# Mutating a nanobody against a bacterial DUF5678 domain-containing protein

The target was a bacterial DUF5678 domain-containing protein: MRDSRWDPADTVKCEQIWKEYQQQHDLSARYGQTAGIDPKTGRIWFGESIRDVVNQREAEGLKSPLFFERVGHETYYLKGGRR

The starting nanobody, numbered sequentially along its chain, was: EVQLVESGGGLVQPGGSLRLSCAASGFTFSSVFIIGWVRRAPGKGEELVARIFLDDGSTYYADSVKGRFTISADISKNTAYLQMNSLRVEDTAVYYCARATGATSTGIYPDIWGQGTLVTVSS

In silico complex, binder last:
């Protein structure tokens, strides 16, 4: 558990990755999906739920944590935090 | 500021029950969050007791508490709960509520922790 703690800097990085991805891609076909973002690689998985994204990630043999976002979720106060 | 505040701890006899609460302040529960309960017994490391994915309600329980503890969340009240039944002396610990943005099927990666609430199970 000690080595599994989330680094707050990874949250900031993932928020930026997600912001840029949404600006560069048409996500209308994915509205309502869950995105899982890897802060180290910038790679993004999409699925129907956190559980679905985690299962996809584990099926690839990858176990490091992801930052989760909902496609089309309104993000008030993106500059100061998550909703 | 962003906080989790636990309550409901106390002294209880073996076989008794307690309900822990975890209230969010400074943020609201969202479908992208995961809430977990982690305990630390005297002289021992941390154990993930239970967690819930807020999007679909999927739960995980440690084997040591399966069938006795139930995690739940009320998103409209920004509060999560741990119902602890059939308590045993070995359940004695400080119980922490945690919010996570990262998870595996059996683990969570918290970014926010509560202050902890003490549960003592003793006759």
């Amino acid at each position: 558990m000690r080595d599994s703690r989330w680094d707050p800097a990874d949250t900031v990085k993932c928020e930026q990755i997600w912001k840029e991805y949404q600006q560069q891609h048409d996500l209308s076909a994915r509205y309502g999906q869950t995105a899982g973002i890897d802060p180290k690689t910038g790679r993004i998985w999409f699925g129907e739920s956190i559980r679905d994204v985690v299962n996809q990630r584990e099926a690839e043999g990858l176990k490091s944590p992801l930052f989760f976002e909902r496609v089309g979720h309104e993000t008030y106060y993106l500059k100061g935090g998550r909703r | 500021e962003v906080q989790l505040v636990e309550s409901g701890g106390g002294l209880v006899q073996p076989g008794g029950s307690l309900r822990l609460s975890c209230a969010a302040s400074g943020f609201t529960f969202s479908s992208v969050f995961i809430i977990g309960w982690v305990r630390r017994a005297p002289g021992k490391g941390e154990e993930l007791v239970a967690r819930i994915f807020l999007d679909d309600g999927s739960t995980y329980y440690a084997d040591s508490v399966k069938g006795r503890f139930t995690i739940s969340a009320d998103i409209s009240k920004n509060t999560a709960y741990l119902q602890m039944n059939s308590l045993r002396v070995e359940d004695t610990a400080v119980y922490y509520c945690a919010r996570a943005t990262g998870a595996t099927s059996t683990g969570i990666y918290p970014d926010i922790w509560g202050q902890g609430t003490l549960v003592t199970v003793s006759s």

All structures and binding effects described here were predicted by computation, not measured in a laboratory.

## Mutant 1: S30→E and T101→M

Combining S30→E in CDR1 with T101→M in CDR3 gave a far better predicted binder than the starting nanobody. T101 had only grazed target residues L66, F67 and F68, whereas methionine lay against target W6 and F67, suggesting that this aromatic patch preferred a nonpolar neighbor. Position 30 traded a marginal contact with target H73 for one with K79. This mutant alone could not separate the two effects, and it became the parent.

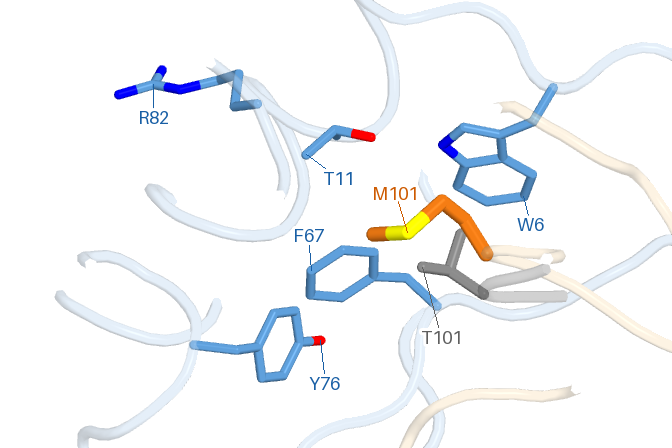
T101→M near target W6 and F67, with the old side chain in gray, the new one in orange and target residues in blue. In every panel, a dashed line is a polar contact in that particular model; the text follows the consensus of the predictions, so the two can differ.

## Mutant 2: E30→S

The reversion E30→S left predicted affinity about the same. Glutamate had only brushed target K79, and serine found no steady partner. Since this mutant differed from the starting nanobody only by T101→M, that mutation evidently accounted for the earlier gain. The parent kept E30.

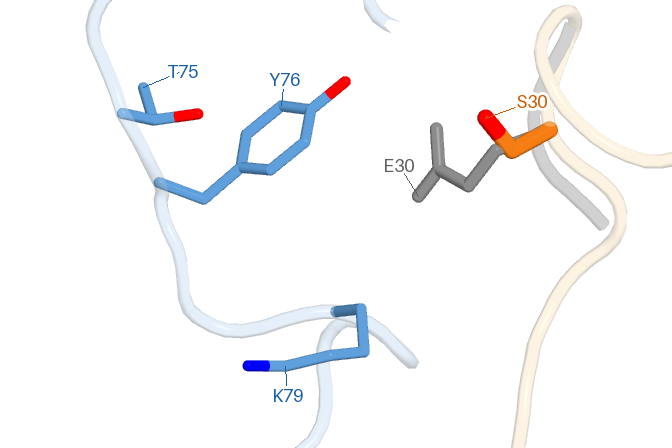
E30→S with target T75, Y76 and K79.

## Mutant 3: V32→F

V32→F in CDR1 was predicted to destabilize the complex severely. Valine had rested on the target strand at F68, E69 and R70, but phenylalanine lay against target H73 instead. The ring was probably too large for the space beside the strand, so V32 stayed.

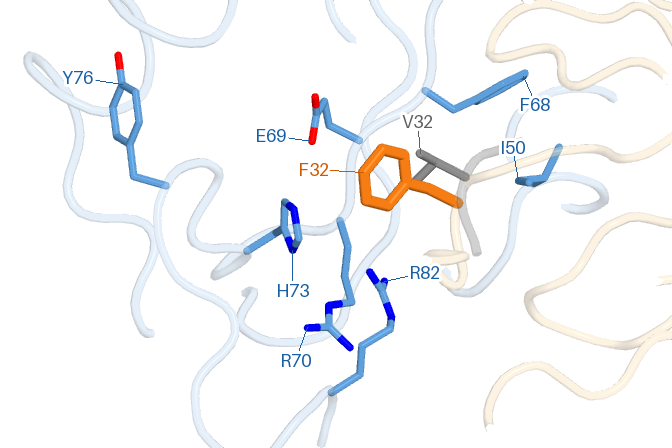
V32→F with target F68, E69, R70 and H73.

## Mutant 4: E30→S and S31→D

Pairing E30→S with S31→D had an essentially neutral predicted effect. S30 again lacked a steady contact. S31 had skimmed target I50 and R70, and aspartate came only slightly into contact with target R70, H73 and Y76. The new charge formed no salt bridge with the arginine, and the parent was retained.

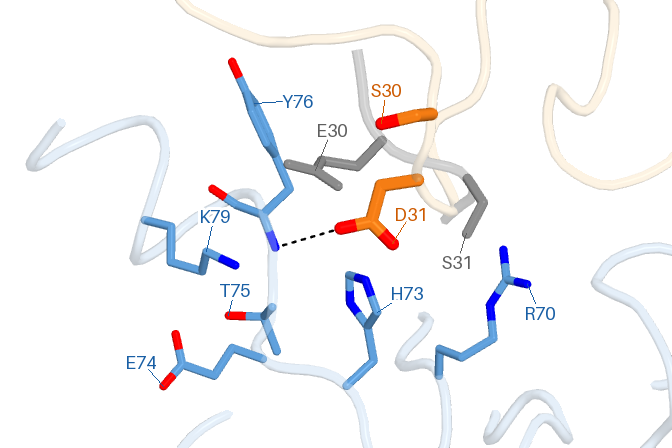
S31→D and E30→S with target R70, H73, Y76 and K79.

## Mutant 5: F53→L and D55→E

The CDR2 mutations F53→L and D55→E scored far below the parent. F53 had covered target I50 and R51, while D55 had sat against target S49 and I50 and hydrogen-bonded to the I50 backbone. The mutant could not be placed reliably on the target and was dropped. Both mutations conserved general chemistry, which suggested that shape or length mattered at one position or both.

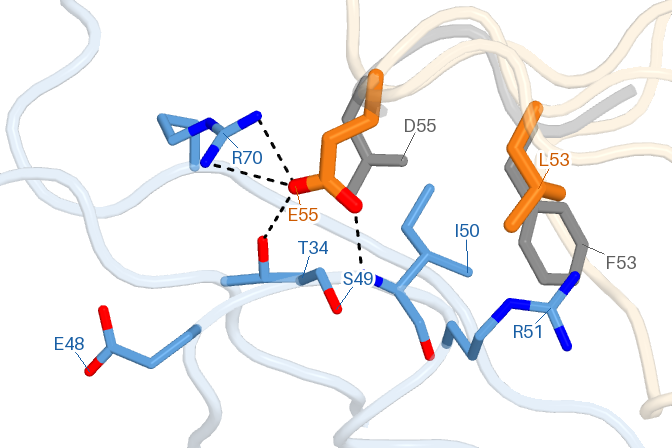
D55→E and F53→L with target S49, I50 and R51.

## Mutant 6: S58→R and Y109→D

With S58→R in CDR2 and Y109→D in CDR3, predicted affinity decreased sharply. S58 had contacted target R51, and Y109 had lain across target S4, W6 and P65. No dependable binding arrangement emerged. Repulsion between the arginines or loss of the aromatic ring could each have contributed, and neither mutation was kept.

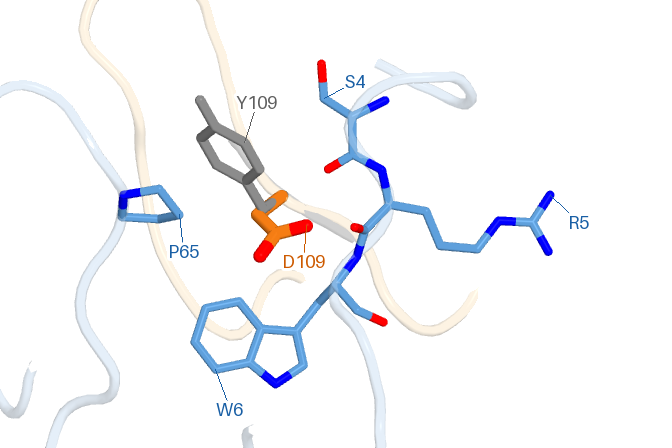
Y109→D, overlaid on the parent's pose, with target S4, R5, W6 and P65.

## Mutant 7: D56→P

The predicted effect of D56→P in CDR2 was strongly negative. Aspartate had made only glancing contact with target S49 and R51, too little to explain the result, and the mutant's position on the target was uncertain. Proline restricts the backbone and lacks an amide hydrogen, so it may have distorted the loop carrying F53 and D55. D56 was retained.

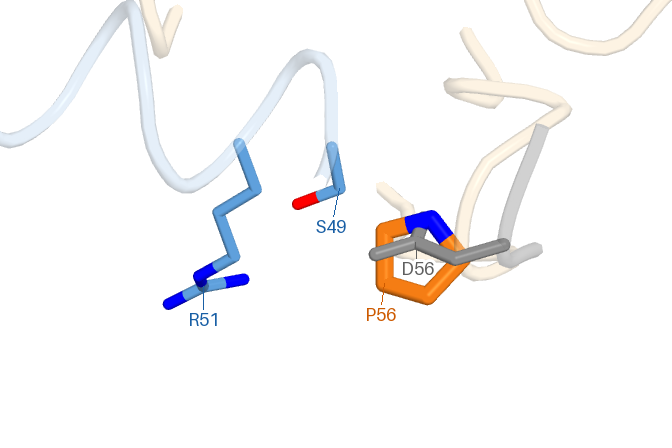
D56→P with target S49 and R51.

## Mutant 8: F53→M and G102→L

F53→M together with the CDR3 mutation G102→L produced a far poorer predicted binder. The ring that had contacted target I50 and R51 was removed, and a bulky side chain replaced a glycine lying just within reach of target W6, P65, L66 and F68. With no reliable model of the complex, neither mutation could be singled out, and both were discarded.

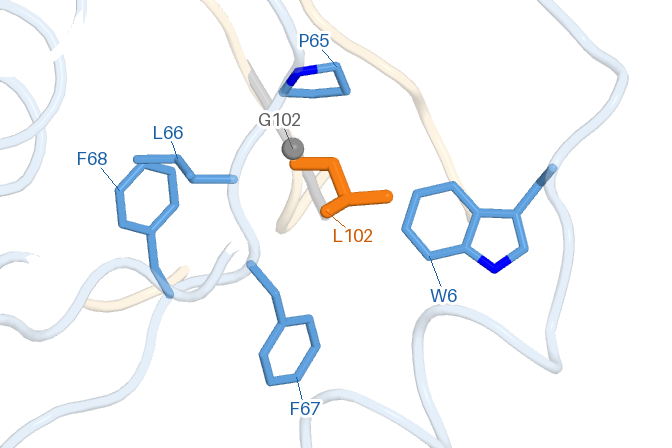
G102→L with target W6, P65, L66, F67 and F68.

## Mutant 9: V32→Y and D56→I

The mutant carrying V32→Y and D56→I scored far below the parent. It had no well-defined placement and was set aside. Tyrosine, like phenylalanine, may have been too large for valine's site on target F68, E69 and R70. However, D56→I also removed a negative charge near target R51, so the cause remained ambiguous.

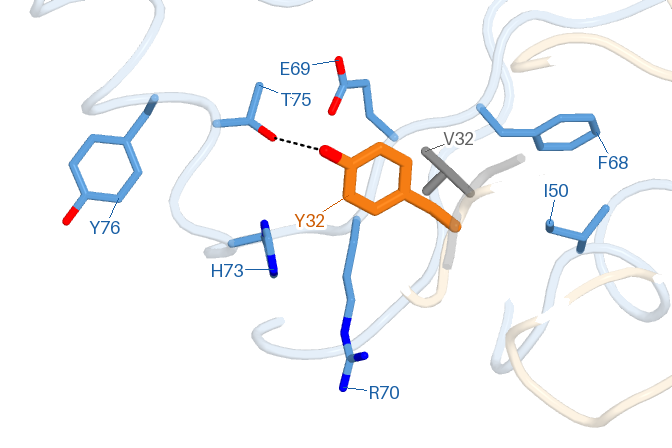
V32→Y with target F68, E69, R70 and H73.

## Mutant 10: I34→L and R99→N

I34→L in CDR1 and R99→N in CDR3 were together predicted to destabilize the complex greatly. I34 had fitted against target I50 and F68, while R99 had only skirted target G80. The new contacts could not be modelled with confidence. Leucine's different branching might have spoiled the hydrophobic fit, or R99 might have supported the shape of CDR3. The parent was unchanged.

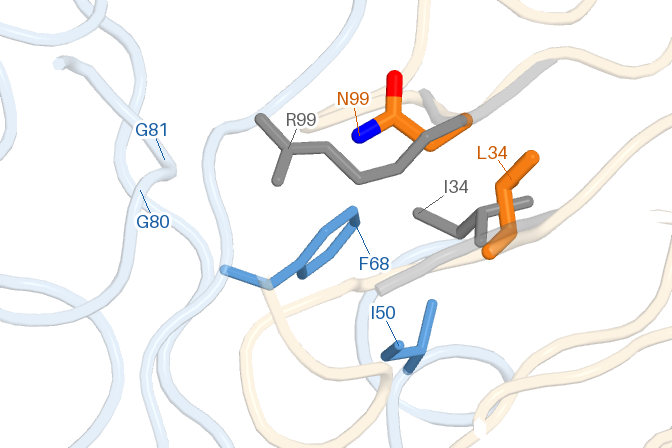
I34→L and R99→N, overlaid on the parent's pose, with target I50, F68 and G80.

## Mutant 11: G102→V

With G102→V, predicted affinity increased greatly. Where glycine had offered only slight contacts, valine nestled against target W6, P65 and F67. The nanobody shifted, so that its M101 and A103 formed backbone hydrogen bonds with target F68 and L66, respectively, and its T104 met target P65. In exchange, V32 lost contact with target R70, M101 left target W6, and S105 lost its backbone hydrogen bond to target E58.

Valine favors an extended backbone, so it plausibly both filled a hydrophobic site and helped CDR3 pair with the target strand. Leucine in mutant 8 may have fitted less well, or been masked by F53→M. This mutant became the parent.

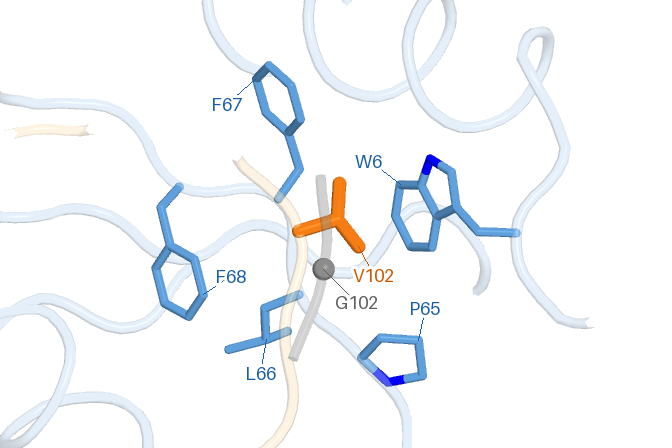
G102→V with target W6, P65, L66, F67 and F68.

## Mutant 12: V32→K and F53→V

V32→K with F53→V had a strongly negative predicted effect. Lysine formed a salt bridge with target E69 but gave up valine's packing against F68 and E69, while V53 reached target I50 but not R51. Among other changes, binder I34 lost target F68, and binder D55 gained a hydrogen bond to target T34 but no longer rested on I50. The new polar contacts apparently could not offset the lost packing, and neither mutation was kept.

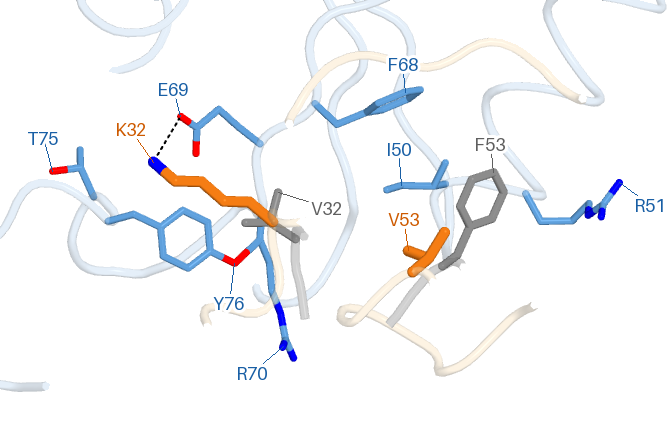
V32→K and F53→V with target I50, R51, F68 and E69.

## Mutant 13: I34→F

I34→F made a far poorer predicted binder. Phenylalanine still contacted target I50 and F68, but the nanobody moved. Binder D55 gained a salt bridge with target R70, while S31 lost its hydrogen bond to that arginine, V32 lost target F68, and F53 lost target R51. The larger ring seemed to keep its own contacts at its neighbors' expense, so I34 stayed.

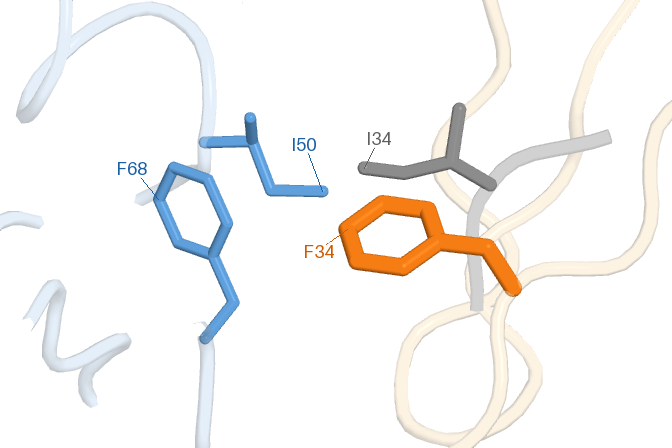
I34→F with target I50 and F68.

## Mutant 14: E30→K

The charge reversal E30→K scored about level with the parent. Glutamate had hydrogen-bonded to target H73 and leaned on T75. In a shifted pose, lysine lay against target E74, to which binder S31 now hydrogen-bonded, and binder Y109 lost target R5. Position 30 appeared able to exchange partners at little cost. The parent kept E30.

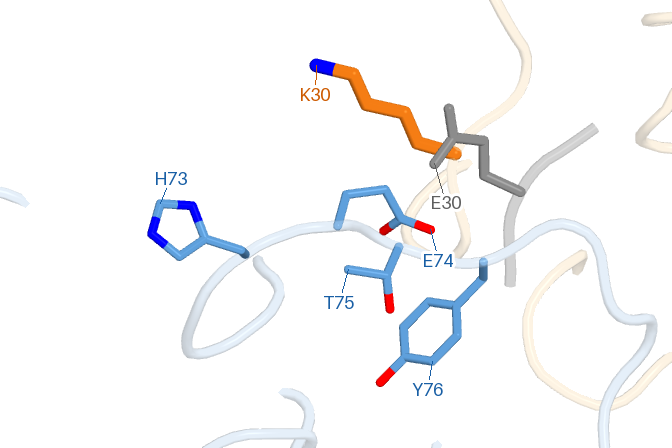
E30→K with target H73, E74 and T75.

## Mutant 15: F53→I

Predicted affinity decreased steeply with F53→I. Isoleucine retained contact with target I50 but not R51, and as the nanobody shifted, its I34 lost target F68 and its Y109 lost target R5. This single mutation suggested that hydrophobicity alone was insufficient: a flat ring can lie along an arginine in a way that a branched chain cannot. F53 was retained.

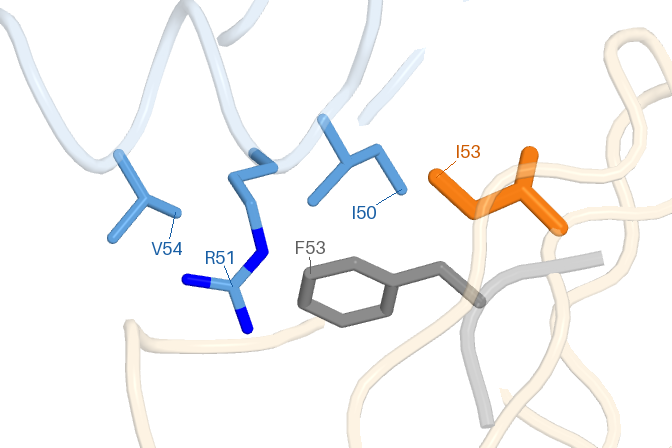
F53→I with target I50, R51 and V54.

## Mutant 16: S31→D and D55→T

S31→D combined with D55→T was predicted to destabilize the complex markedly. Position 31 lost its hydrogen bond to target R70, whereas threonine preserved aspartate's contacts with target S49 and I50. The pose changed, bringing the nanobody's own R51 near the like-charged target R51 and separating binder I34 from target F68. S31→D had been tolerated in mutant 4, but that parent lacked the hydrogen bond to R70. Either mutation could thus have been responsible, and both were dropped.

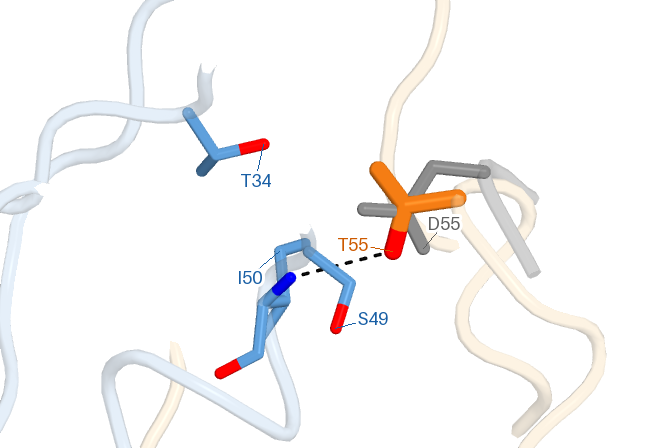
D55→T with target T34, S49 and I50.

## Mutant 17: A103→L

A103→L in CDR3 scored far below the parent. Leucine kept the backbone hydrogen bond to target L66 and added contact with target F68. The nanobody shifted and gained contacts with target H73 and D3, but its I34 lost target F68, its S105 lost a hydrogen bond to target E58, and its Y109 left target R5. The added bulk probably displaced more useful interactions, so A103 stayed.

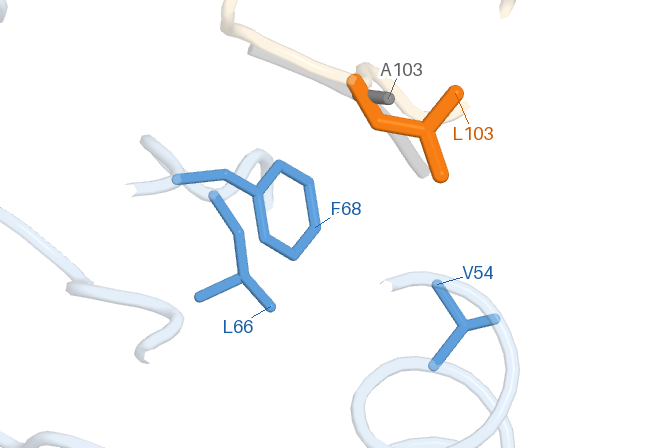
A103→L with target V54, L66 and F68.

## Mutant 18: D55→H and T104→L

For D55→H with T104→L, the predicted effect was large and negative. Histidine hydrogen-bonded to target R70, abandoning target S49 and I50, while leucine contacted target P65 as threonine had. In the altered pose, binder S31 lost its bond to target R70 and binder I34 lost target F68. The contact changes pointed toward position 55 without isolating it. Neither mutation was carried forward.

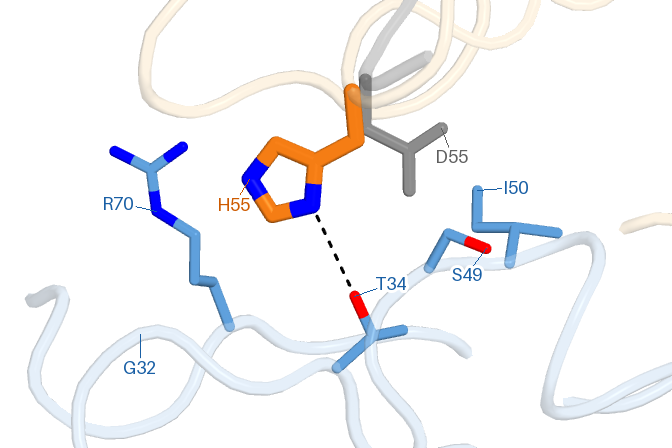
D55→H with target S49, I50 and R70.

## Mutant 19: M101→A

M101→A made little difference to predicted affinity. Alanine preserved the contact with target F67 and the backbone hydrogen bond to F68, and also reached target Y77. With a shift in pose, binder F33 gained target Y76 while V32 lost target F68. Methionine's length therefore seemed dispensable, at least with V102 present. The parent kept M101.

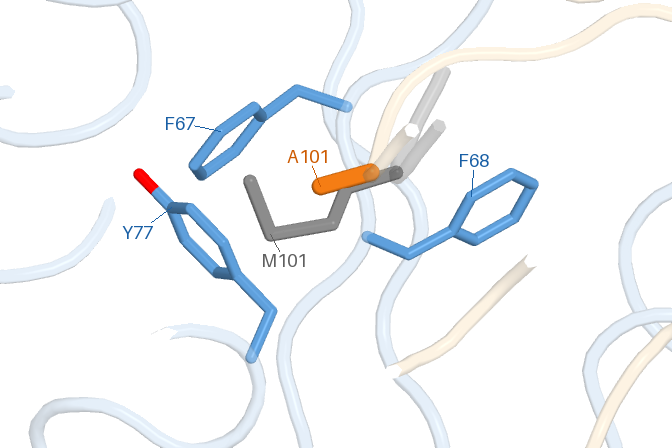
M101→A with target F67, F68 and Y77.

## The final design and the target's preferences

The best design was mutant 11, which carried S30→E, T101→M and G102→V and was a far better predicted binder than the starting nanobody: EVQLVESGGGLVQPGGSLRLSCAASGFTFESVFIIGWVRRAPGKGEELVARIFLDDGSTYYADSVKGRFTISADISKNTAYLQMNSLRVEDTAVYYCARAMVATSTGIYPDIWGQGTLVTVSS

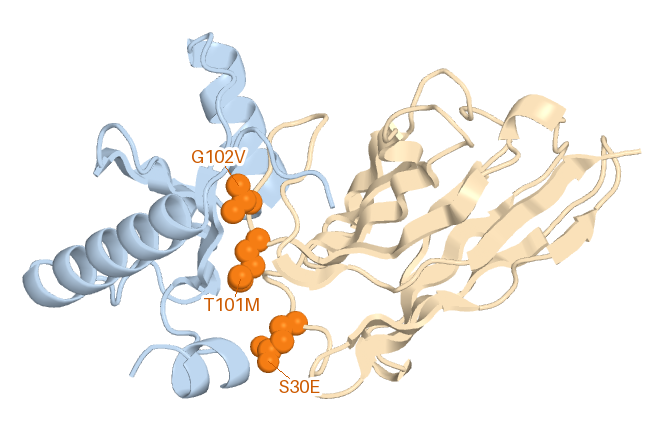
The final complex, with the target in pale blue, the nanobody in pale orange and side chains that differ from the start as orange spheres.

The predictions favored a CDR3 that paired its backbone with the target strand at L66 and F68 while covering target W6, P65 and F67. On the binder, this meant valine at 102, a nonpolar methionine or alanine at 101, and a small residue at 103. Binder Y109 added contacts with target R5, W6 and P65, although it was never changed alone.

Around target I50, R51 and F68, the predictions favored the binder's compact, branched V32 and I34 and its aromatic F53. The best design also kept short polar residues nearby: D55 bonded to the backbone of target I50, D56 and S58 engaged target R51, and S31 bonded to target R70. Their individual contributions were less certain, and position 30 tolerated serine, glutamate or lysine.

The changes to avoid, according to the predictions, were extra bulk at binder positions 32, 34 or 103, loss of the ring at 53, and proline at 56. A new salt bridge or hydrogen bond did not rescue mutants that disturbed the packing around target I50 and R51.